Researcher: The target is bacterial limonene-1,2-epoxide hydrolase.

Target sequence: MKIAGALLALALLAGSAQAQDTDASRLATAREMIHAWKVADWRKVADLFAEDGSLKSMMLPPVNGREAIYARIAALGKGAPDGVTLDVAHIGVIDGLVFMERTDRFTYNGHPGAVPVVGVLDIRGGKVKEWREYYDRASLEKALKGEP

Starting minibinder sequence: GKKLSFQTIIMLAQIAVSVEELEELKEELKEALKSSTNEKIKKEAIELFDEIIETYKKYEEGDDEASLKLSLLFLALVKQEDAYEEDQIEQNQ

The predicted pose of the binder on its target:
Amino acid sequence: MKIAGALLALALLAGSAQAQDTDASRLATAREMIHAWKVADWRKVADLFAEDGSLKSMMLPPVNGREAIYARIAALGKGAPDGVTLDVAHIGVIDGLVFMERTDRFTYNGHPGAVPVVGVLDIRGGKVKEWREYYDRASLEKALKGEP
Amino acid sequence: GKKLSFQTIIMLAQIAVSVEELEELKEELKEALKSSTNEKIKKEAIELFDEIIETYKKYEEGDDEASLKLSLLFLALVKQEDAYEEDQIEQNQ
């Protein structure tokens, strides 16, 4: 009888079960991101993106790549050393995308800012592949200029 | 208004919605750089900003590679702002 060959084939077919993305795992990554922003850990913010991840603000040119994202937010650390509070009002998962409605609260060069934002995050394998941001640009511009 | 710092100009350029807005920010950058006596730093910063403007034009025309190039150019501009700040510290001693 050739029983050993069938058992070996079954063992090979039982291969690695990989952790799957779930709504809960996506929300956990989103909470890690929110915390990184709050504590001004700009390196961690960038590291939560996939290496080829992107940050897309409305109709603006996207910021492509983890290191370009780091560079874009590192200058923020000079002006906003206390971080950015992503003050979430609502968060949920729709079709595998994390949606959050929030207000971003910060102090930039000594001037307080508050910008209402809706974000949509495509999170895969614990990393942000794409983050789309929708916000009032005029409010952000005013905060950066130190205007009331 | 207020005279904008090089740092703030970089942040505003990242949210610019037109070539015209970038050209206005370039003039602000020339003004911000007047305090430096280091002509190399001033020249390199303006050259990077010009390249950002030209790359932004390509992005508006639908060049997919332009968005990646913009990301890299802004990285370079952040590094140039670091060099400018170090130069300002040395110059004022």

Modeller: Every structure and binding effect we discuss is a computed prediction, not a measurement.

Researcher: True or false: with Ala16Gln and Val78Met, the binder no longer binds as well as the starting design.

Modeller: False; it is predicted to bind about as well. Binder loop position 16 stays at the fringe of the interface. On helix 4, Met78 rests against target Ala71 and Arg72, where valine only grazes the surface, but binder Met11 loses target Leu144. These changes may offset each other. The starting design remains the baseline.

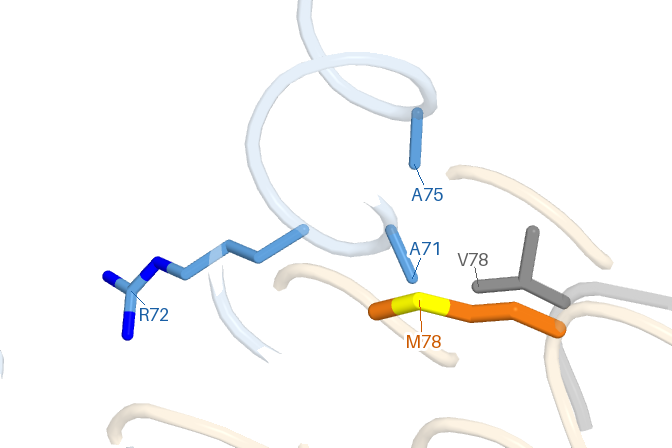
Val78Met near target Ala71, Arg72 and Ala75, with the old side chain gray, the new one orange and target residues blue. Each close-up shows one of several predicted models, with close polar atoms joined by dashes; the discussion ignores those that don't recur across predictions.

Researcher: Is the Ser71Tyr variant a stronger or weaker binder than the baseline?

Modeller: Weaker, by prediction. On binder helix 4, serine sits against target Ala68. Tyrosine instead meets target Val63 and hydrogen-bonds to the Asn64 backbone. Despite those contacts, the ring may be too bulky here.

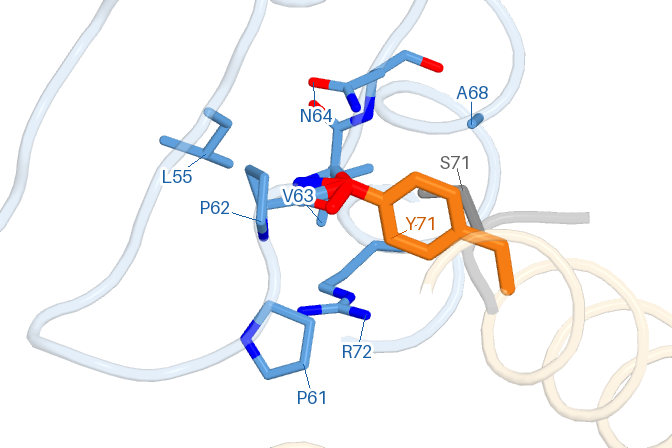
Ser71Tyr with target residues including Val63, Asn64 and Ala68.

Researcher: Predict the consequence of Gln7Leu for target engagement.

Modeller: Stronger engagement is expected. On binder helix 1, glutamine hydrogen-bonds to the backbone of target Ala75 and leans on Lys78. Leucine gives up the bond and packs against both residues, suggesting that alanine's methyl group and lysine's hydrocarbon stem prefer a nonpolar partner. This becomes the baseline.

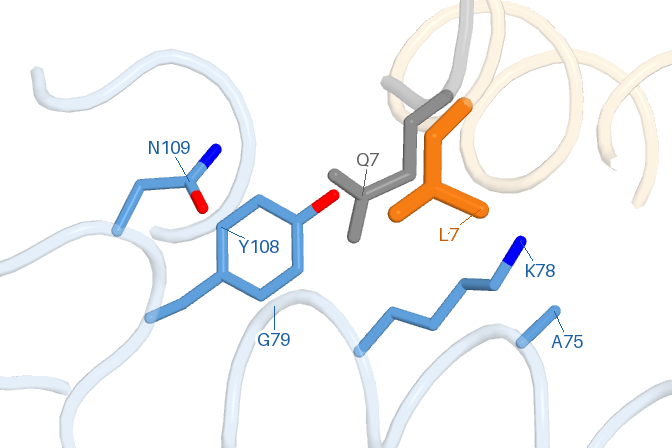
Gln7Leu with target Ala75, Lys78, Gly79, Tyr108 and Asn109.

Researcher: Would Leu7Glu likely compromise the binder's hold?

Modeller: Yes, the predicted hold loosens. Glutamate trades leucine's packing for hydrogen bonds to target Asn109 and the Gly79 backbone, while binder Thr8 loses its bond to target Tyr108. The new bonds may not repay the cost of drawing a charge out of water. Leu7 stays.

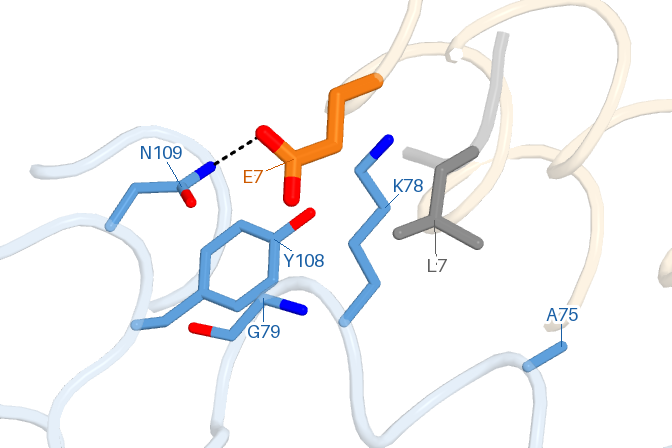
Leu7Glu with target Ala75, Lys78, Gly79, Tyr108 and Asn109.

Researcher: Does Leu12Arg with Glu85Leu leave binding unchanged?

Modeller: No, predicted binding drops sharply, and the binder sits differently. Its Leu12, on helix 1, nestles against target Glu141, Leu144 and Lys145, whereas arginine merely brushes another patch, Val88, Ala89 and Ile91. On helix 4, Leu85 forfeits glutamate's salt bridge to target Lys78. Either loss could matter, and neither replacement is kept.

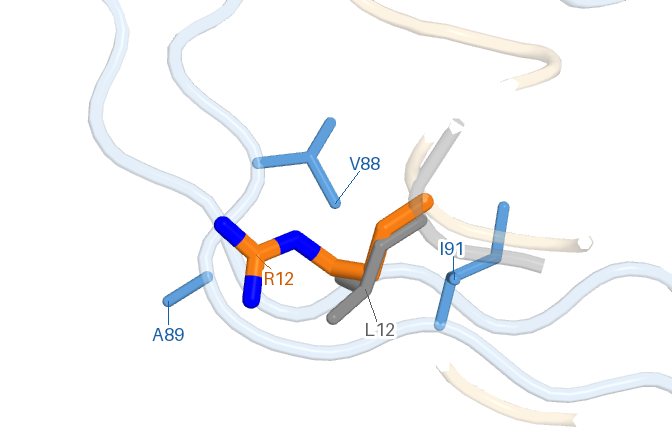
Leu12Arg near target Val88, Ala89 and Ile91, with the old binder overlaid on the new pose.

Researcher: Does Gln14Tyr with Leu68Glu compromise recognition of the target?

Modeller: No, predicted recognition improves. On binder helix 1, Tyr14 loses glutamine's hydrogen bond to target Arg72 but still lies against it and also reaches Val63. Binder position 68, on helix 4, only skims target Asn64 before and after. Elsewhere, binder Tyr59 gains packing and a backbone hydrogen bond with target Leu60, and binder Val78 settles against target Ala71. The ring's broader coverage may help, though this trial cannot separate the replacements. Both enter the baseline.

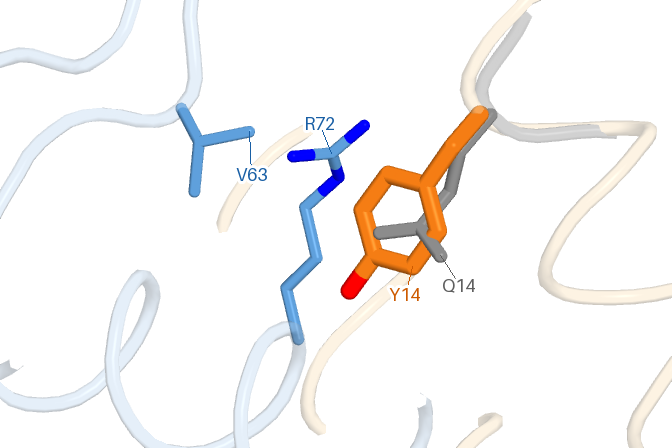
Gln14Tyr with target Val63 and Arg72.

Researcher: True or false: with Tyr59Trp, the binder no longer binds as well as the baseline.

Modeller: False; it is predicted to bind better. On binder helix 3, tyrosine hydrogen-bonds to the backbone of target Met59 and Leu60 and contacts Leu60, Pro61 and Pro62. Tryptophan keeps only the packing with Leu60 and Pro61. Its larger ring may fit that nonpolar loop better, but the contacts alone don't explain the gain. Trp59 is carried forward.

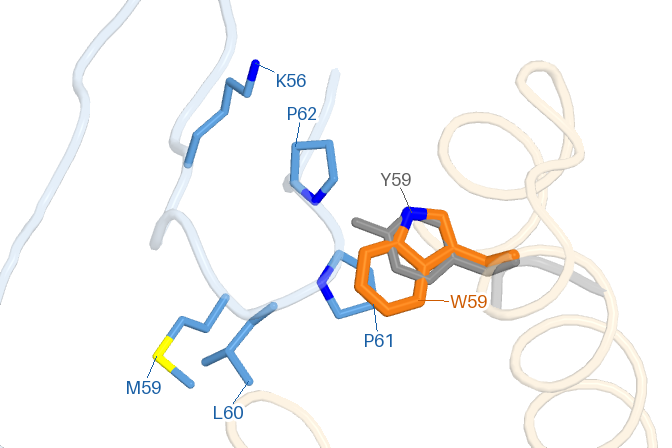
Tyr59Trp with target Lys56, Met59, Leu60, Pro61 and Pro62.

Researcher: Is the variant with Met11Gln and Ser71Asn a stronger or weaker binder?

Modeller: Weaker, as modelled. On binder helix 1, Gln11 keeps methionine's contacts with target Leu76 and Leu144 but swaps Ala75 for Tyr108. In this baseline, binder Ser71 hydrogen-bonds to the backbone of target Pro62 and Asn64; asparagine drops the Asn64 bond and touches Val63. Binder Tyr14, Ser67 and Leu75 also lose contacts. This trial alone cannot assign the blame.

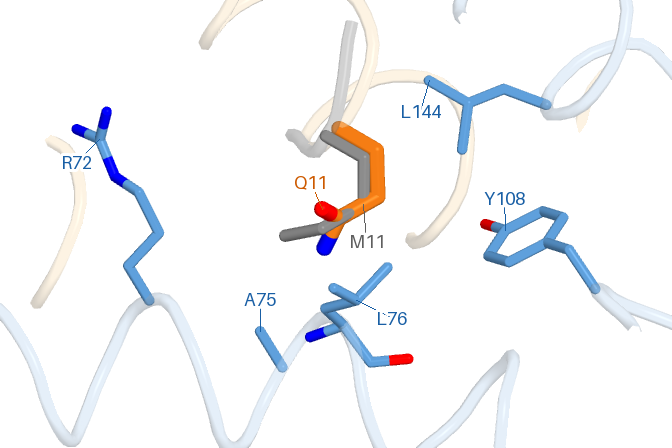
Met11Gln with target Arg72, Ala75, Leu76, Tyr108 and Leu144.

Researcher: Predict the consequence of Val17Trp with Trp59Glu for engagement.

Modeller: Much weaker engagement is expected. Binder loop position 17 touches target Arg137 either way. Binder Glu59 keeps target Pro61 but loses Leu60, and binder Tyr56, Ser67 and Ser71 shed contacts along that stretch, although binder Thr8 gains a hydrogen bond to target Asn109. A charge against the nonpolar loop is a plausible cause, but Trp17 may contribute.

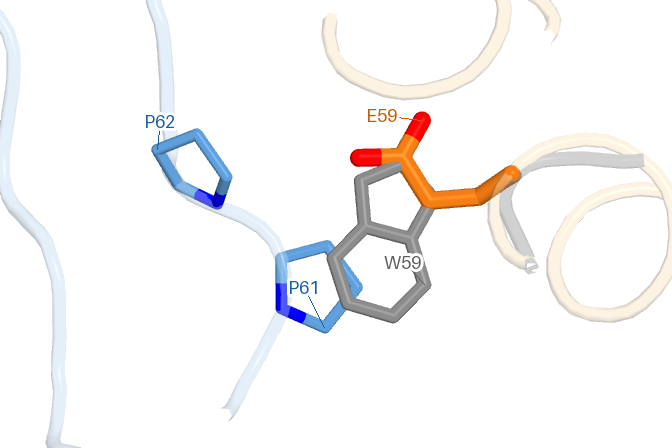
Trp59Glu near target Pro61 and Pro62, with the old binder overlaid on the new pose.

Researcher: Would Phe74Met likely compromise the hold?

Modeller: Unlikely; the computed hold stays about the same. In this baseline, neither side chain on binder helix 4 keeps lasting contact with the target. Binder Thr8 gains packing against target Tyr108 without evident benefit, so Phe74 stays.

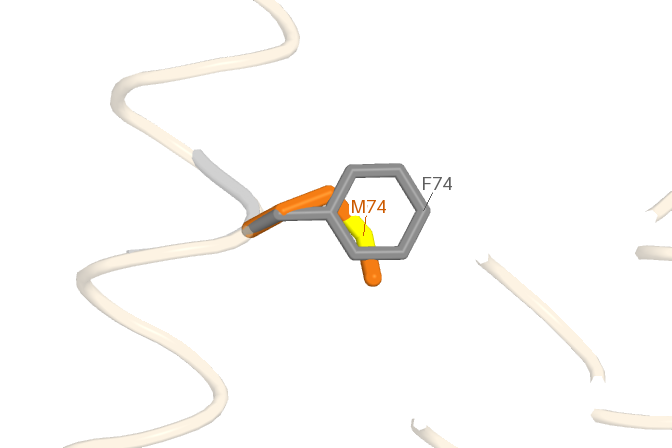
Phe74Met, with no target residue near enough to draw.

Researcher: Does Ser71Asn alone leave binding unchanged?

Modeller: No, predicted binding goes down. Asparagine keeps the bond to target Pro62, touches Val63 and adds a hydrogen bond to Arg72, but loses the Asn64 backbone. Binder Ser67 also loses its bond to target Asn64, and binder Leu7 and Leu75 lose packing. Given the tyrosine result, serine's small size probably lets the helix sit close.

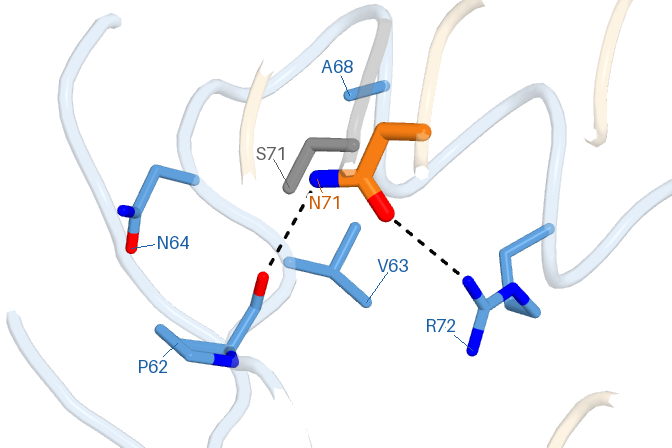
Ser71Asn with target Pro62, Val63, Asn64, Ala68 and Arg72.

Researcher: Does Asn38Asp with Ser71Asn compromise recognition?

Modeller: Yes, predicted recognition suffers. Binder loop position 38 has no lasting target contact in either form. Binder Asn71 again misses the target Asn64 backbone, while binder Leu7, Tyr14 and Ile15 lose some packing. Binder Thr8 and Met11 gain packing with target Tyr108, apparently too little to compensate. Since Ser71Asn is unfavorable alone, it is the likely cause.

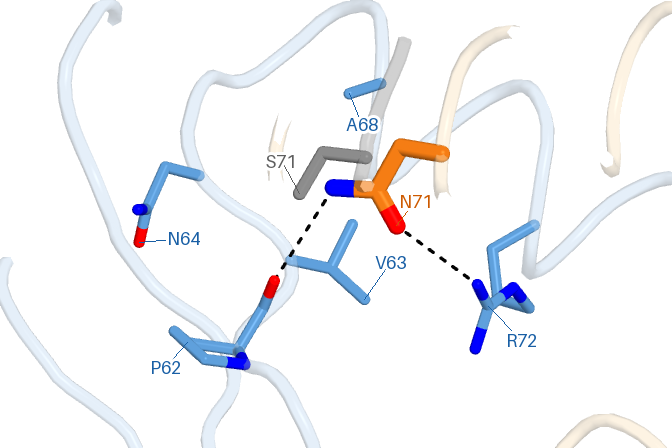
Ser71Asn beside target Pro62, Val63, Asn64, Ala68 and Arg72.

Researcher: True or false: with Glu85Asp, the binder no longer binds as well.

Modeller: False; it is expected to bind about as well. The shorter acid on binder helix 4 preserves the salt bridge to target Lys78, whose flexibility may accommodate either length. The baseline keeps Glu85.

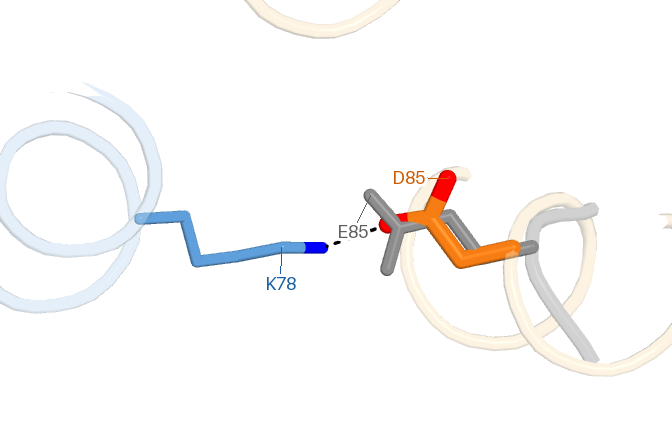
Glu85Asp with target Lys78.

Researcher: Is the variant with Met11Gln and Val19Ala stronger or weaker?

Modeller: Neither; it is predicted to be about on par. Binder position 19, on helix 2, stays off the interface. Binder Gln11 again trades target Ala75 for Tyr108, retains Leu76 and Leu144, and now hydrogen-bonds to Arg72. Glutamine seems long enough to stand in for methionine, which points to Ser71Asn as the liability in the earlier pairing. The baseline stands.

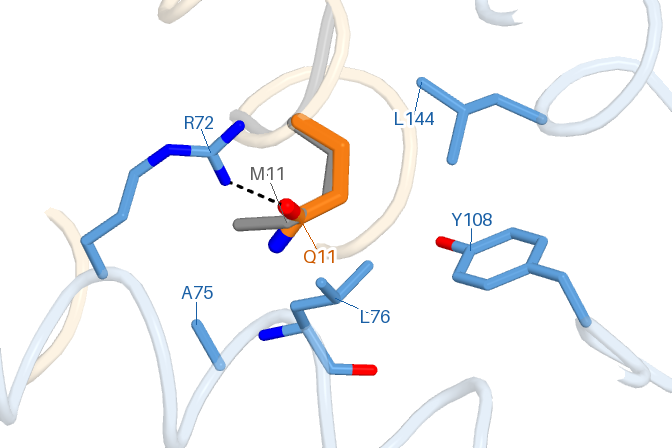
Met11Gln beside target Arg72, Ala75, Leu76, Tyr108 and Leu144.

Researcher: Predict the consequence of Asp82Asn for engagement.

Modeller: Little change is expected. On binder helix 4, a salt bridge to target Lys78 becomes a hydrogen bond. Binder Glu81 and Glu85 also pair with that lysine, perhaps making this charge dispensable. Asp82 stays.

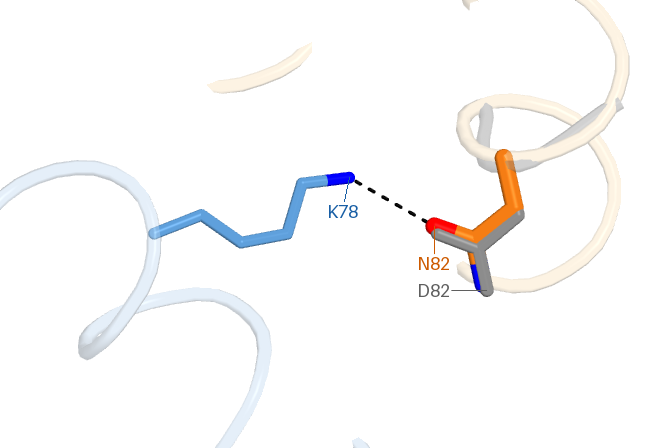
Asp82Asn with target Lys78.

Researcher: Would Glu20Asp likely compromise the hold?

Modeller: Unlikely; the modelled hold is about the same. Neither acid on binder helix 2 steadily engages the target. Binder Trp59 picks up contact with target Met59 to no clear advantage, and Glu20 stays.

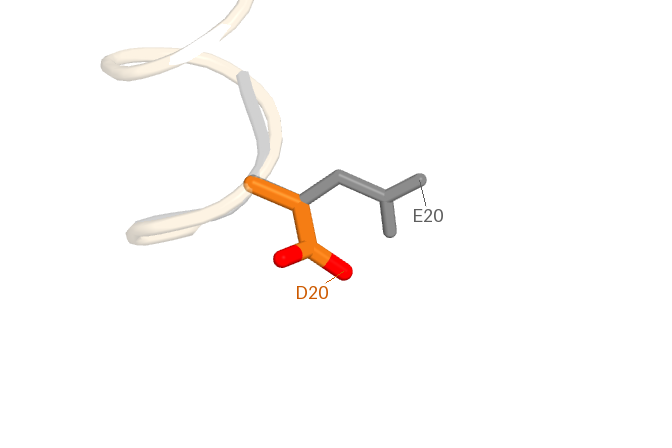
Glu20Asp, with no target residue near enough to draw.

Researcher: Does Glu21Asp leave binding unchanged?

Modeller: Yes, predicted binding is essentially unchanged. On binder helix 2, glutamate forms a salt bridge with target Arg137 but lies near the like-charged Glu141. Aspartate reaches neither, so losing attraction and repulsion together may cancel out. Binder Trp59 again gains target Met59. Glu21 stays.

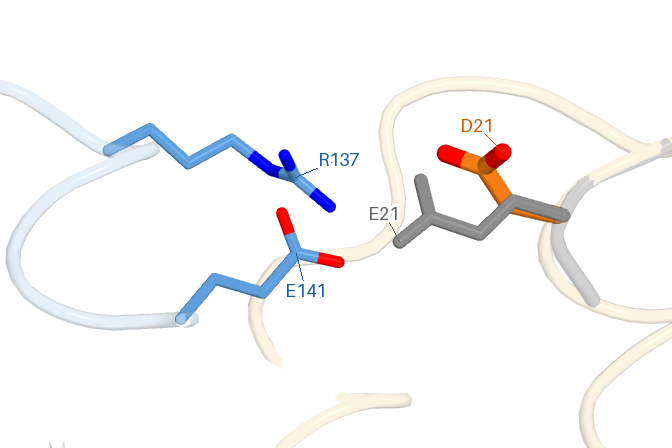
Glu21Asp with target Arg137 and Glu141.

Researcher: Which design is best overall?

Modeller: The one carrying Gln7Leu, Gln14Tyr, Tyr59Trp and Leu68Glu. It is predicted to bind far better than the start, with a confidently modelled interface.

Final sequence: GKKLSFLTIIMLAYIAVSVEELEELKEELKEALKSSTNEKIKKEAIELFDEIIETYKKWEEGDDEASEKLSLLFLALVKQEDAYEEDQIEQNQ

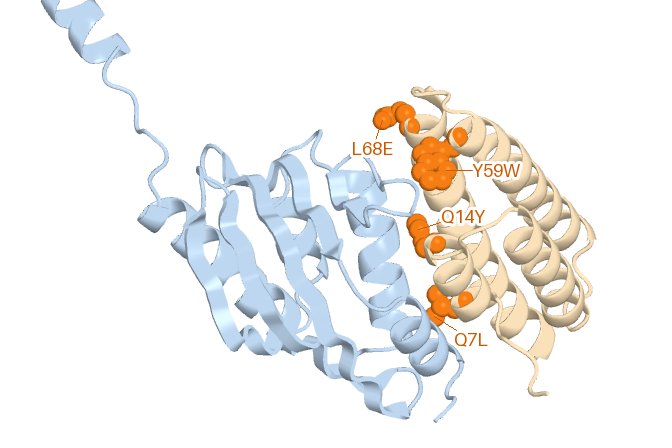
The final complex, with the target pale blue, the binder pale orange and side chains that differ from the start as orange spheres.

Researcher: What does this target want from a binder?

Modeller: The predictions favor nonpolar packing from binder Leu7 against target Ala75 and Lys78, and a large aromatic at binder position 59 against target Leu60 and Pro61. They favor a small serine at binder position 71, bonding to the backbone of target Pro62 and Asn64. Binder Tyr14, covering target Val63 and Arg72, is supported only together with Glu68 on the binder.

Binder Met11, Leu12 and Ile15 add packing along the target helix bearing Leu140 and Leu144, though position 11 appears to accept glutamine. Binder acids at 81, 82 and 85 surround target Lys78, with Asn82 or Asp85 each tolerated.

The predictions argue against glutamate at binder position 7 and against tyrosine or asparagine at 71, even though these offer hydrogen bonds. They weigh most heavily against Leu12Arg with Glu85Leu and Val17Trp with Trp59Glu, pairs that each put a charge where a hydrophobic side chain meets the target.